A tyrosine on a loop, just past a short lysine-bearing helix, marked the site on the DUF3892 domain-containing protein where this antibody Fv sat. The structures and binding outcomes described here were computational predictions, and none was measured.

Target: MAKWADYGISAVRYNAAHTHINRVRAHPDNGDTIGAAVEYERAVIVKAIKDGYSFITIVSSGGNWQKGQPVYIIKVNGVEYIKTVDNGKEQDNLENLPEF

Starting Fv: VH: QVQLVQSGAEVKKPGASVKVSCKASGYIPTFSMMHWVRQAPGQGLEWMGRIPLYDNNSKYAPRLQDRVTMTRDTSTSTVYMELSSLRSEDTAVYYCARRVYSDDTDKFYWGQGTTVTVSS VL: DVVMTQSPLSLPVTLGQPASISCKSSQSLLDSYDINYLNWFQQRPGQSPRRLIYEGSDRDSGVPDRFSGSGSGTDFTLKISRVEAEDVGVYYCMQTVQSPFTFGQGTRLEIK

Backbone model:
Amino acid sequence: MAKWADYGISAVRYNAAHTHINRVRAHPDNGDTIGAAVEYERAVIVKAIKDGYSFITIVSSGGNWQKGQPVYIIKVNGVEYIKTVDNGKEQDNLENLPEF
Amino acid sequence: QVQLVQSGAEVKKPGASVKVSCKASGYIPTFSMMHWVRQAPGQGLEWMGRIPLYDNNSKYAPRLQDRVTMTRDTSTSTVYMELSSLRSEDTAVYYCARRVYSDDTDKFYWGQGTTVTVSS
Amino acid sequence: DVVMTQSPLSLPVTLGQPASISCKSSQSLLDSYDINYLNWFQQRPGQSPRRLIYEGSDRDSGVPDRFSGSGSGTDFTLKISRVEAEDVGVYYCMQTVQSPFTFGQGTRLEIK
Repeated sequence: MAKWADYGISAVRYNAAHTHINRVRAHPDNGDTIGAAVEYERAVIVKAIKDGYSFITIVSSGGNWQKGQPVYIIKVNGVEYIKTVDNGKEQDNLENLPEF
Repeated sequence: QVQLVQSGAEVKKPGASVKVSCKASGYIPTFSMMHWVRQAPGQGLEWMGRIPLYDNNSKYAPRLQDRVTMTRDTSTSTVYMELSSLRSEDTAVYYCARRVYSDDTDKFYWGQGTTVTVSS
Repeated sequence: DVVMTQSPLSLPVTLGQPASISCKSSQSLLDSYDINYLNWFQQRPGQSPRRLIYEGSDRDSGVPDRFSGSGSGTDFTLKISRVEAEDVGVYYCMQTVQSPFTFGQGTRLEIK
């Protein structure tokens, strides 16, 4: 199978207000397989995206990984957010990923 | 701290190839691209290409792409740049450089440079 | 290729005085999310380059606050608020908005 992205994000930890990501769980996309997860701080993911790495959300269903949505850095009112959709809201948003 | 140590100076004849190594010491995080940049005597900097840590999907400057190959050996934390069909205009100092970042740091490390001299 | 043009190419300054270096690109360095892919490097005589500024205005860890970057899109400026003897060298801007990444010609800063 062709790679979906460089990395897949499978889970997310938000702050208490649910407006800001603290950490993510991300896996290398090896094409035919999804590798083991590693936890990363939000700032590392932002810098990696800016450095040219691609990220996508991934969801486990029926014992297999499913392709989700591309992950972007989107500015709202001058502040950078991590999002899968440009919805104009002042918050990070990786959809309905499991929280850890 | 990260330190990048490059192989020693080389003297080559036109038409030959050169392979410069760049070994990292210290912790290298998952997301860390290696760049190669050269500087001809008395001239500015020229970007040659980059190689990601996670695979060999390198990007090369179009002027060089038919003559340059970048590879890595993850077991020794070493990246290689090979330039073939050398010409006198390839005489330069060749640098490796690597961005290293965490949640509270962002640094761009450079090797000490490798002088390659191409002369008849 | 994105052409990066620096001015001045030679910049004599008096110790303790400010210095300003301009960098102009042939096309915008902003991405669709208003991130400027512009870096500034310093190369002291006989040394490897050192990054000072990324994203147009963010300083690398350990870079003194007398260095500041400003500008957006196609016009960028590096400022040194008070030049010190250790600031002698050549300064380069570099774009990373598209491959091949390209540098300006360099600005040689010297103490007058």

Numbering runs sequentially along each chain. H: and L: mark the binder's heavy and light chains, and target residues carry no prefix.

In the starting design, H:Phe31 of CDR-H1 lay against that tyrosine, Tyr53, in a hydrophobic patch that also included Tyr7, Tyr40, Val44, Ile45, Ala48 and Phe55. Along the helix, H:Asp106, L:Glu55 and H:Arg99 formed salt bridges with Lys47, Lys50 and Asp51, respectively. Each mutant was compared with the parent, the best design up to that point.

## Mutant 1: H:Phe31Tyr

H:Phe31Tyr sharply decreased predicted affinity. The phenylalanine had nestled among aromatic and aliphatic side chains, whereas the mutant could not be placed reliably. The added hydroxyl was probably costly to bury there.

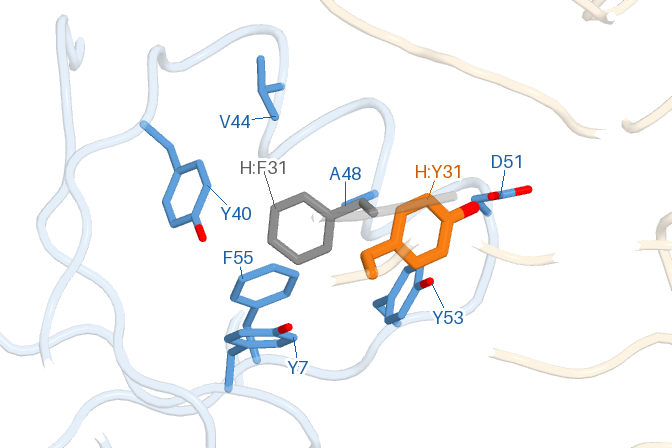
H:Phe31Tyr overlaid on the parent's pose, with the old side chain gray, the new one orange, and target residues including Tyr7, Tyr40 and Tyr53 blue. Only one of the repeated predictions is pictured each time, with dashes for its possible hydrogen bonds; the discussion ignores those that don't recur across predictions.

## Mutant 2: H:Phe31Tyr and H:Asp106Trp

Pairing H:Phe31Tyr with H:Asp106Trp gave a much poorer predicted binder. No dependable pose emerged. Tryptophan could not reproduce the aspartate's salt bridge to Lys47, but the tyrosine alone had already been enough for a large loss.

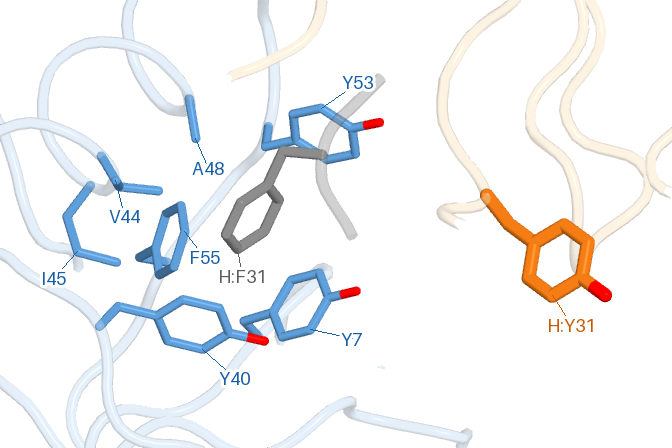
H:Phe31Tyr superimposed on the parent's pose, among Tyr40, Val44, Ile45 and Tyr53.

## Mutant 3: H:Phe31Leu

With H:Phe31Leu, predicted affinity fell steeply. Leucine was still hydrophobic, yet the binding geometry became uncertain, suggesting that the patch needed the size and flat face of a phenyl ring.

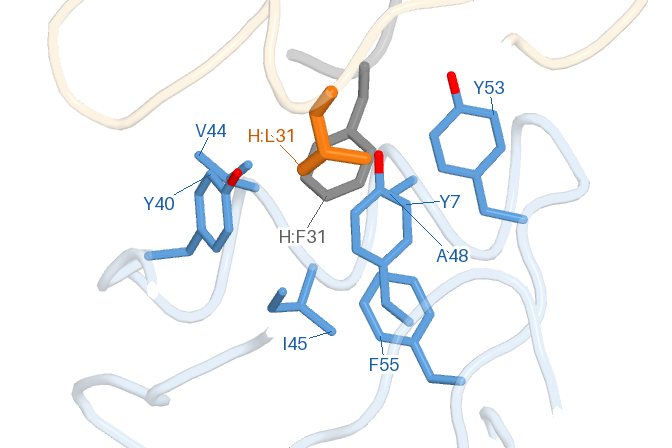
H:Phe31Leu beside Tyr7, Tyr40, Tyr53 and Phe55.

## Mutant 4: H:Ser32Phe

H:Ser32Phe made a far poorer predicted binder. The serine had hydrogen-bonded to Tyr53 in a backbone contact, which phenylalanine could in principle keep. Its bulk may have disturbed the loop, but there was no trustworthy pose to show this.

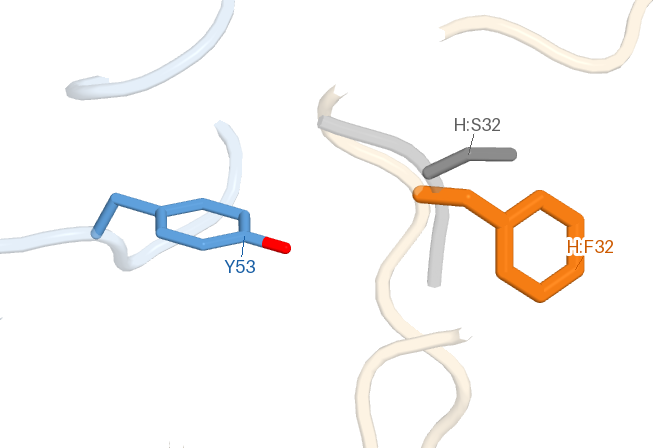
H:Ser32Phe next to Tyr53.

## Mutant 5: H:Tyr54Ile

The CDR-H2 replacement H:Tyr54Ile greatly decreased predicted affinity. The tyrosine had only grazed Tyr7, and the mutant found no convincing position, so the contacts did not explain the loss.

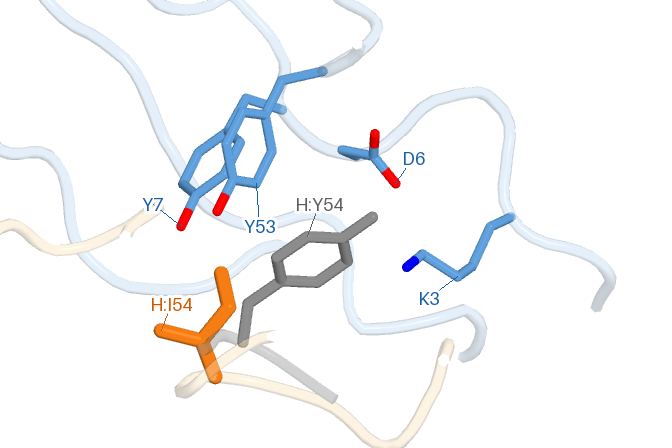
H:Tyr54Ile overlaid on the parent's pose, near Lys3, Asp6, Tyr7 and Tyr53.

## Mutant 6: H:Tyr54Lys and H:Asp55Asn

Together, H:Tyr54Lys and H:Asp55Asn greatly increased predicted affinity. Where the tyrosine had hardly reached the target, H:Lys54 lay against Asp6, Tyr7 and Tyr53 and made a backbone hydrogen bond with Lys3. H:Asp55 had faced the similarly charged Asp6, while the asparagine hydrogen-bonded to it and to the Gly52 backbone. Relief of repulsion was a plausible cause, though neither replacement was tested alone.

The pose also shifted. H:Arg50 took over the Asp51 salt bridge from H:Arg99, and H:Met33 moved from Tyr53 to Asp51. This mutant became the parent.

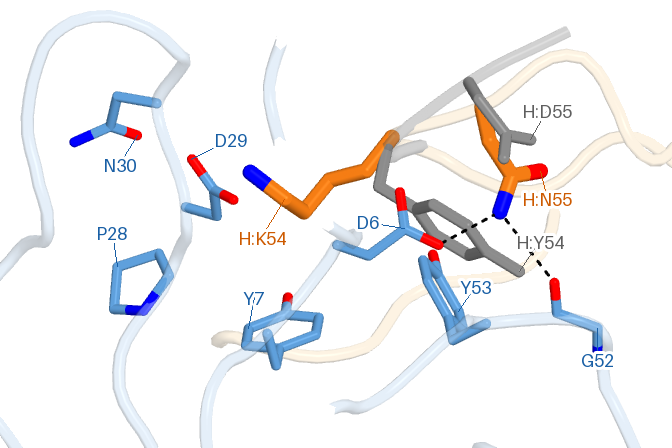
H:Tyr54Lys and H:Asp55Asn near Asp6, Tyr7, Gly52 and Tyr53, with the earlier binder overlaid on the new pose.

## Mutant 7: H:Phe31Gly and H:Asp103Thr

Combining H:Phe31Gly with H:Asp103Thr yielded a much poorer predicted binder. Glycine removed the ring from the hydrophobic patch, and threonine removed the charge that now paired H:Asp103 with Arg23. Either could have been responsible, and the complex could not be modelled with confidence.

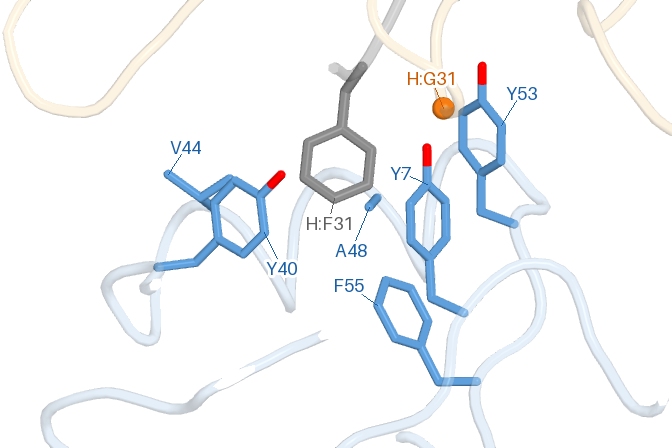
H:Phe31Gly superimposed on the parent's pose, with Tyr7, Tyr40, Tyr53 and Phe55.

## Mutant 8: L:Ile35Pro

L:Ile35Pro left predicted affinity essentially unchanged. Neither residue made lasting contact from this CDR-L1 position. Nearby, L:Tyr33 lost hydrogen bonds to Arg42 and the Glu80 backbone, hinting that they contributed little. The parent was kept.

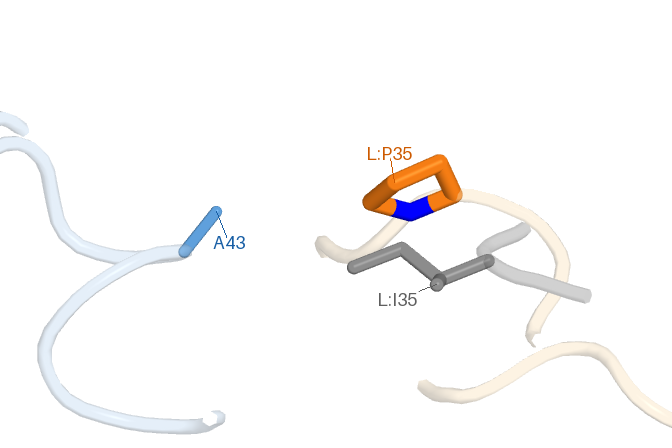
L:Ile35Pro shown with Ala43.

## Mutant 9: H:Asn57Leu and L:Tyr33Leu

H:Asn57Leu with L:Tyr33Leu gave a comparable predicted binder and was not carried forward. H:Leu57 gave up a hydrogen bond to the Gly52 backbone. L:Leu33 exchanged polar contacts with Arg42 and Glu80 for packing against Val46, while L:Ser32 gained a hydrogen bond to Glu80. Gains and losses may have cancelled.

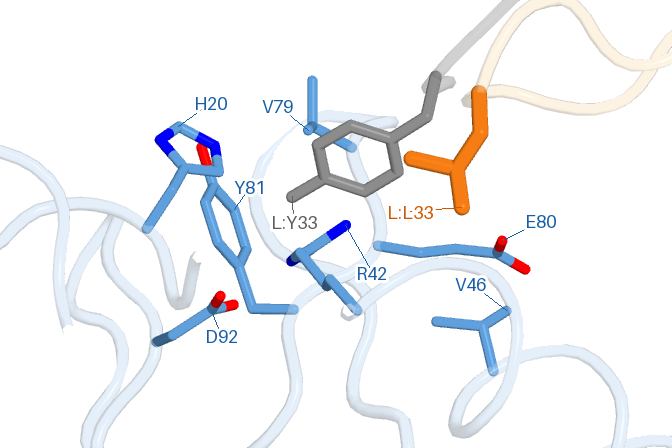
L:Tyr33Leu among Arg42, Val46, Glu80 and Tyr81.

## Mutant 10: H:Asp103Glu

After H:Asp103Glu in CDR-H3, predicted affinity dropped sharply. Glutamate preserved the Arg23 salt bridge, the packing against Tyr40 and Glu41, and the hydrogen bond to the Glu41 backbone. The contacts therefore offered no explanation, although the longer side chain may have held them under strain.

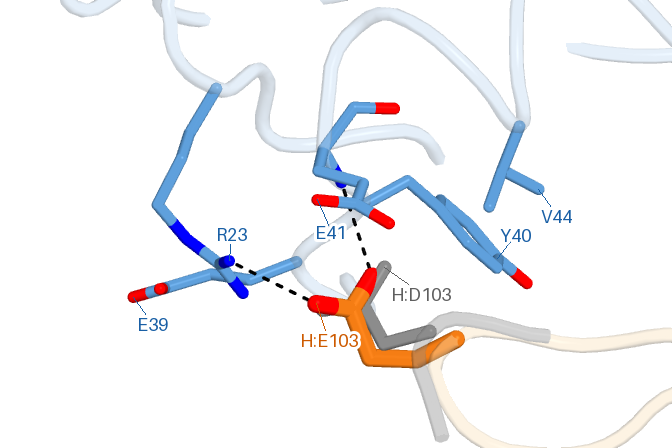
H:Asp103Glu beside Arg23, Tyr40 and Glu41.

## Mutant 11: H:Ser32Phe and H:Ser102Asn

H:Ser32Phe plus H:Ser102Asn decreased predicted affinity. H:Phe32 kept the backbone hydrogen bond with Tyr53, and H:Asn102 stayed at the fringe of the site, like the serine before it. However, H:Leu53 lost its own backbone bond to the target's Tyr53, perhaps because the added bulk disturbed the neighboring loop.

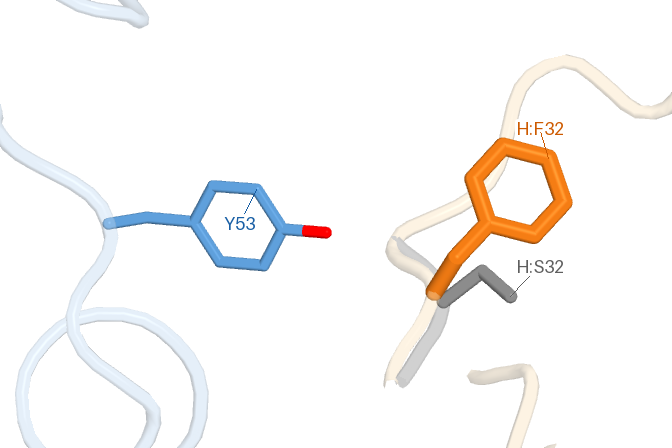
H:Ser32Phe shown with Tyr53.

## Mutant 12: H:Met33Val

H:Met33Val produced a better predicted binder, which became the parent. Both side chains rested against Asp51, but with valine H:Pro52 also met Gly52. The shorter residue may have allowed a closer fit, outweighing the lost salt bridges from H:Arg50 to Asp51 and from L:Asp31 to Lys50.

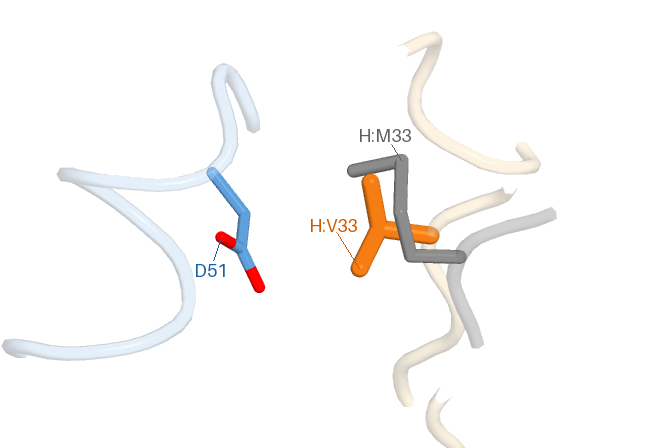
H:Met33Val next to Asp51.

## Mutant 13: H:Met34Leu and L:Tyr33Pro

With H:Met34Leu and L:Tyr33Pro, predicted affinity increased, and both were carried forward. Neither H:Met34 nor H:Leu34 consistently touched the target. L:Pro33 traded the tyrosine's hydrogen bonds to Arg42, Glu80 and Tyr81 for nonpolar contact with Ala43 and Val46. L:Asp31 regained its Lys50 salt bridge, and L:Ile35 reached Lys47. A closer fit of CDR-L1 to the helix was plausible, but H:Leu34 could also have helped indirectly.

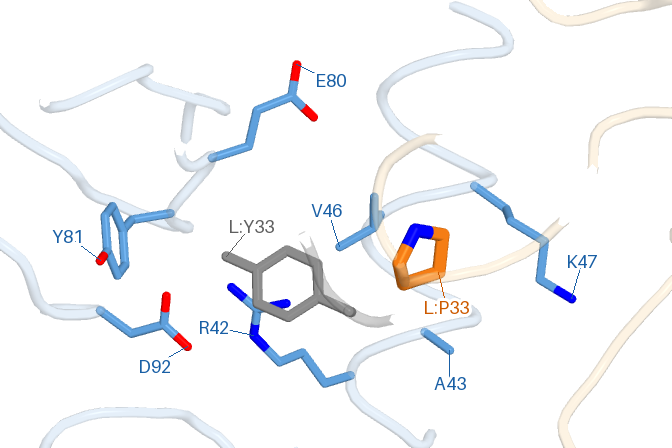
L:Tyr33Pro among Arg42, Ala43, Val46 and Glu80.

## Mutant 14: H:Ser32Arg and L:Glu55Lys

H:Ser32Arg and L:Glu55Lys caused a large decrease in predicted affinity. L:Glu55 had paired with Lys47 in the parent, and the lysine made no lasting contact in its place. H:Arg32 kept the backbone bond with Tyr53, but H:Tyr101 lost its hydrogen bonds to the helix backbone. Added positive charge probably suited this lysine-bearing surface poorly, and the arginine's bulk may have contributed.

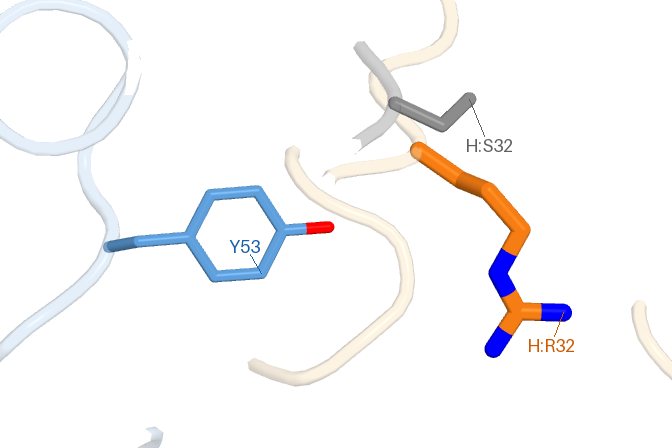
H:Ser32Arg beside Tyr53.

## Mutant 15: H:Asp103Tyr

The H:Asp103Tyr mutant was a poorer predicted binder. The ring leaned on Val38 and Tyr40, which apparently did not make up for losing the Arg23 salt bridge and the hydrogen bond to the Glu41 backbone.

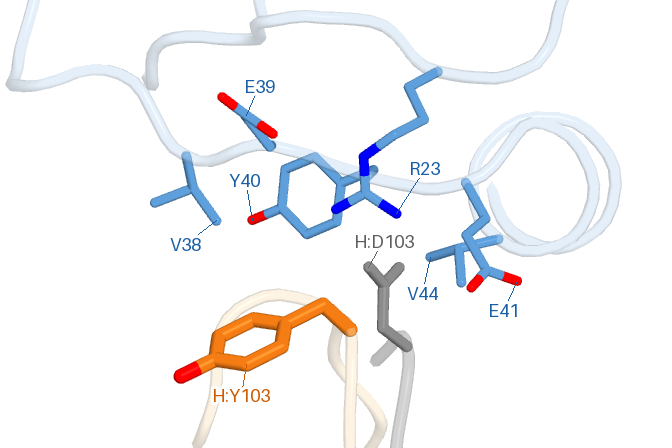
H:Asp103Tyr with Arg23, Val38, Tyr40 and Glu41.

## Mutant 16: H:Ser32Ala and H:Asn55Asp

When H:Ser32Ala accompanied H:Asn55Asp, predicted affinity fell far below the parent's. No reliable pose remained. The asparagine had hydrogen-bonded to Asp6 and the Gly52 backbone, and aspartate likely brought back the repulsion with Asp6. The alanine's share could not be separated.

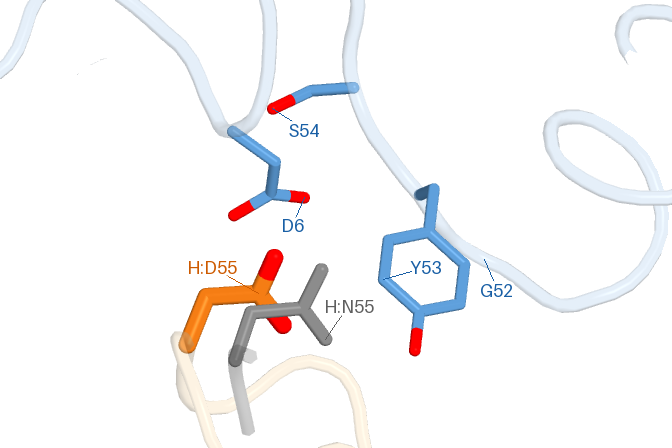
H:Asn55Asp overlaid on the parent's pose, near Asp6, Gly52 and Tyr53.

## Mutant 17: H:Ser102Phe and L:Tyr37Ile

H:Ser102Phe with L:Tyr37Ile made a much poorer predicted binder. The phenylalanine settled against Val38 and Tyr40, while L:Ile37 lost the tyrosine's faint contact with Lys47 and Lys50. H:Asp103 no longer met Tyr40, and H:Lys54 let go of Lys3 and Asp6. The new packing seemed to come at the expense of existing contacts.

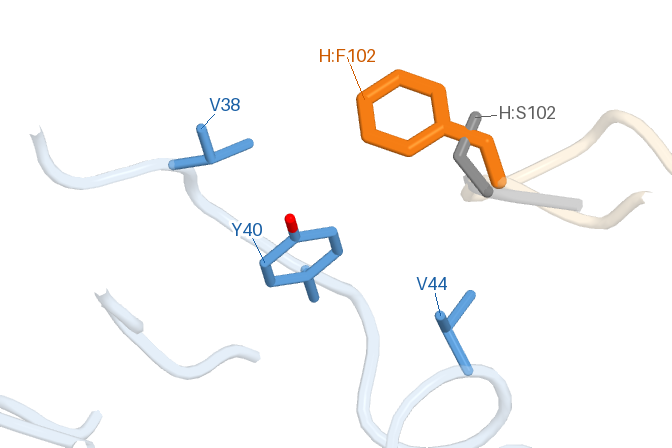
H:Ser102Phe near Val38, Tyr40 and Val44.

## The resulting design

Mutant 13 ranked highest and was a far better predicted binder than the starting Fv, with a confidently modelled interface. It carried H:Met33Val, H:Met34Leu, H:Tyr54Lys, H:Asp55Asn and L:Tyr33Pro.

Final Fv: VH: QVQLVQSGAEVKKPGASVKVSCKASGYIPTFSVLHWVRQAPGQGLEWMGRIPLKNNNSKYAPRLQDRVTMTRDTSTSTVYMELSSLRSEDTAVYYCARRVYSDDTDKFYWGQGTTVTVSS VL: DVVMTQSPLSLPVTLGQPASISCKSSQSLLDSPDINYLNWFQQRPGQSPRRLIYEGSDRDSGVPDRFSGSGSGTDFTLKISRVEAEDVGVYYCMQTVQSPFTFGQGTRLEIK

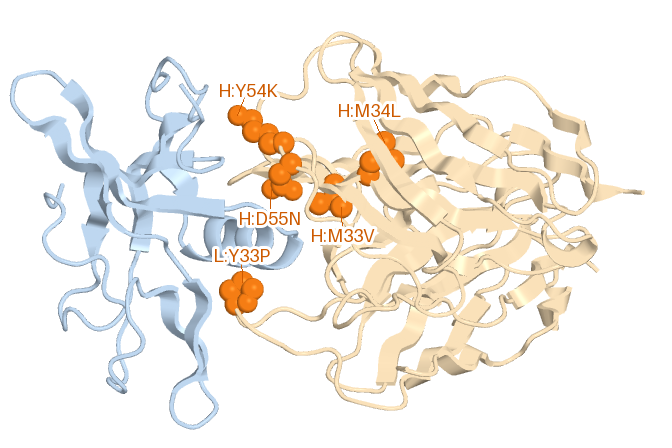
The whole final complex, with the target pale blue, the binder pale orange, and side chains that differ from the start as orange spheres.

## What the predictions favored

The predictions favored a hydrophobic center surrounded by well-matched polar groups. H:Phe31 filled the patch around Tyr40 and Tyr53, where neither tyrosine nor leucine could stand in for it. H:Lys54 and H:Asn55, as a pair, suited the acidic edge at Asp6. Opposite Arg23, the short acid H:Asp103 was preferred over both glutamate and tyrosine.

Along the helix, the best model placed the compact H:Val33 against Asp51, the aromatic H:Tyr101 against Val44, Lys47 and Ala48, and the acids L:Glu55 and L:Asp31 opposite Lys47 and Lys50. The small, nonpolar L:Pro33, introduced alongside H:Leu34, covered Ala43 and Val46.

The predictions argued against bulk at H:Ser32. On the weaker evidence of paired replacements, they also disfavored an acid facing Asp6, a positive charge facing Lys47 and a large ring in place of H:Ser102.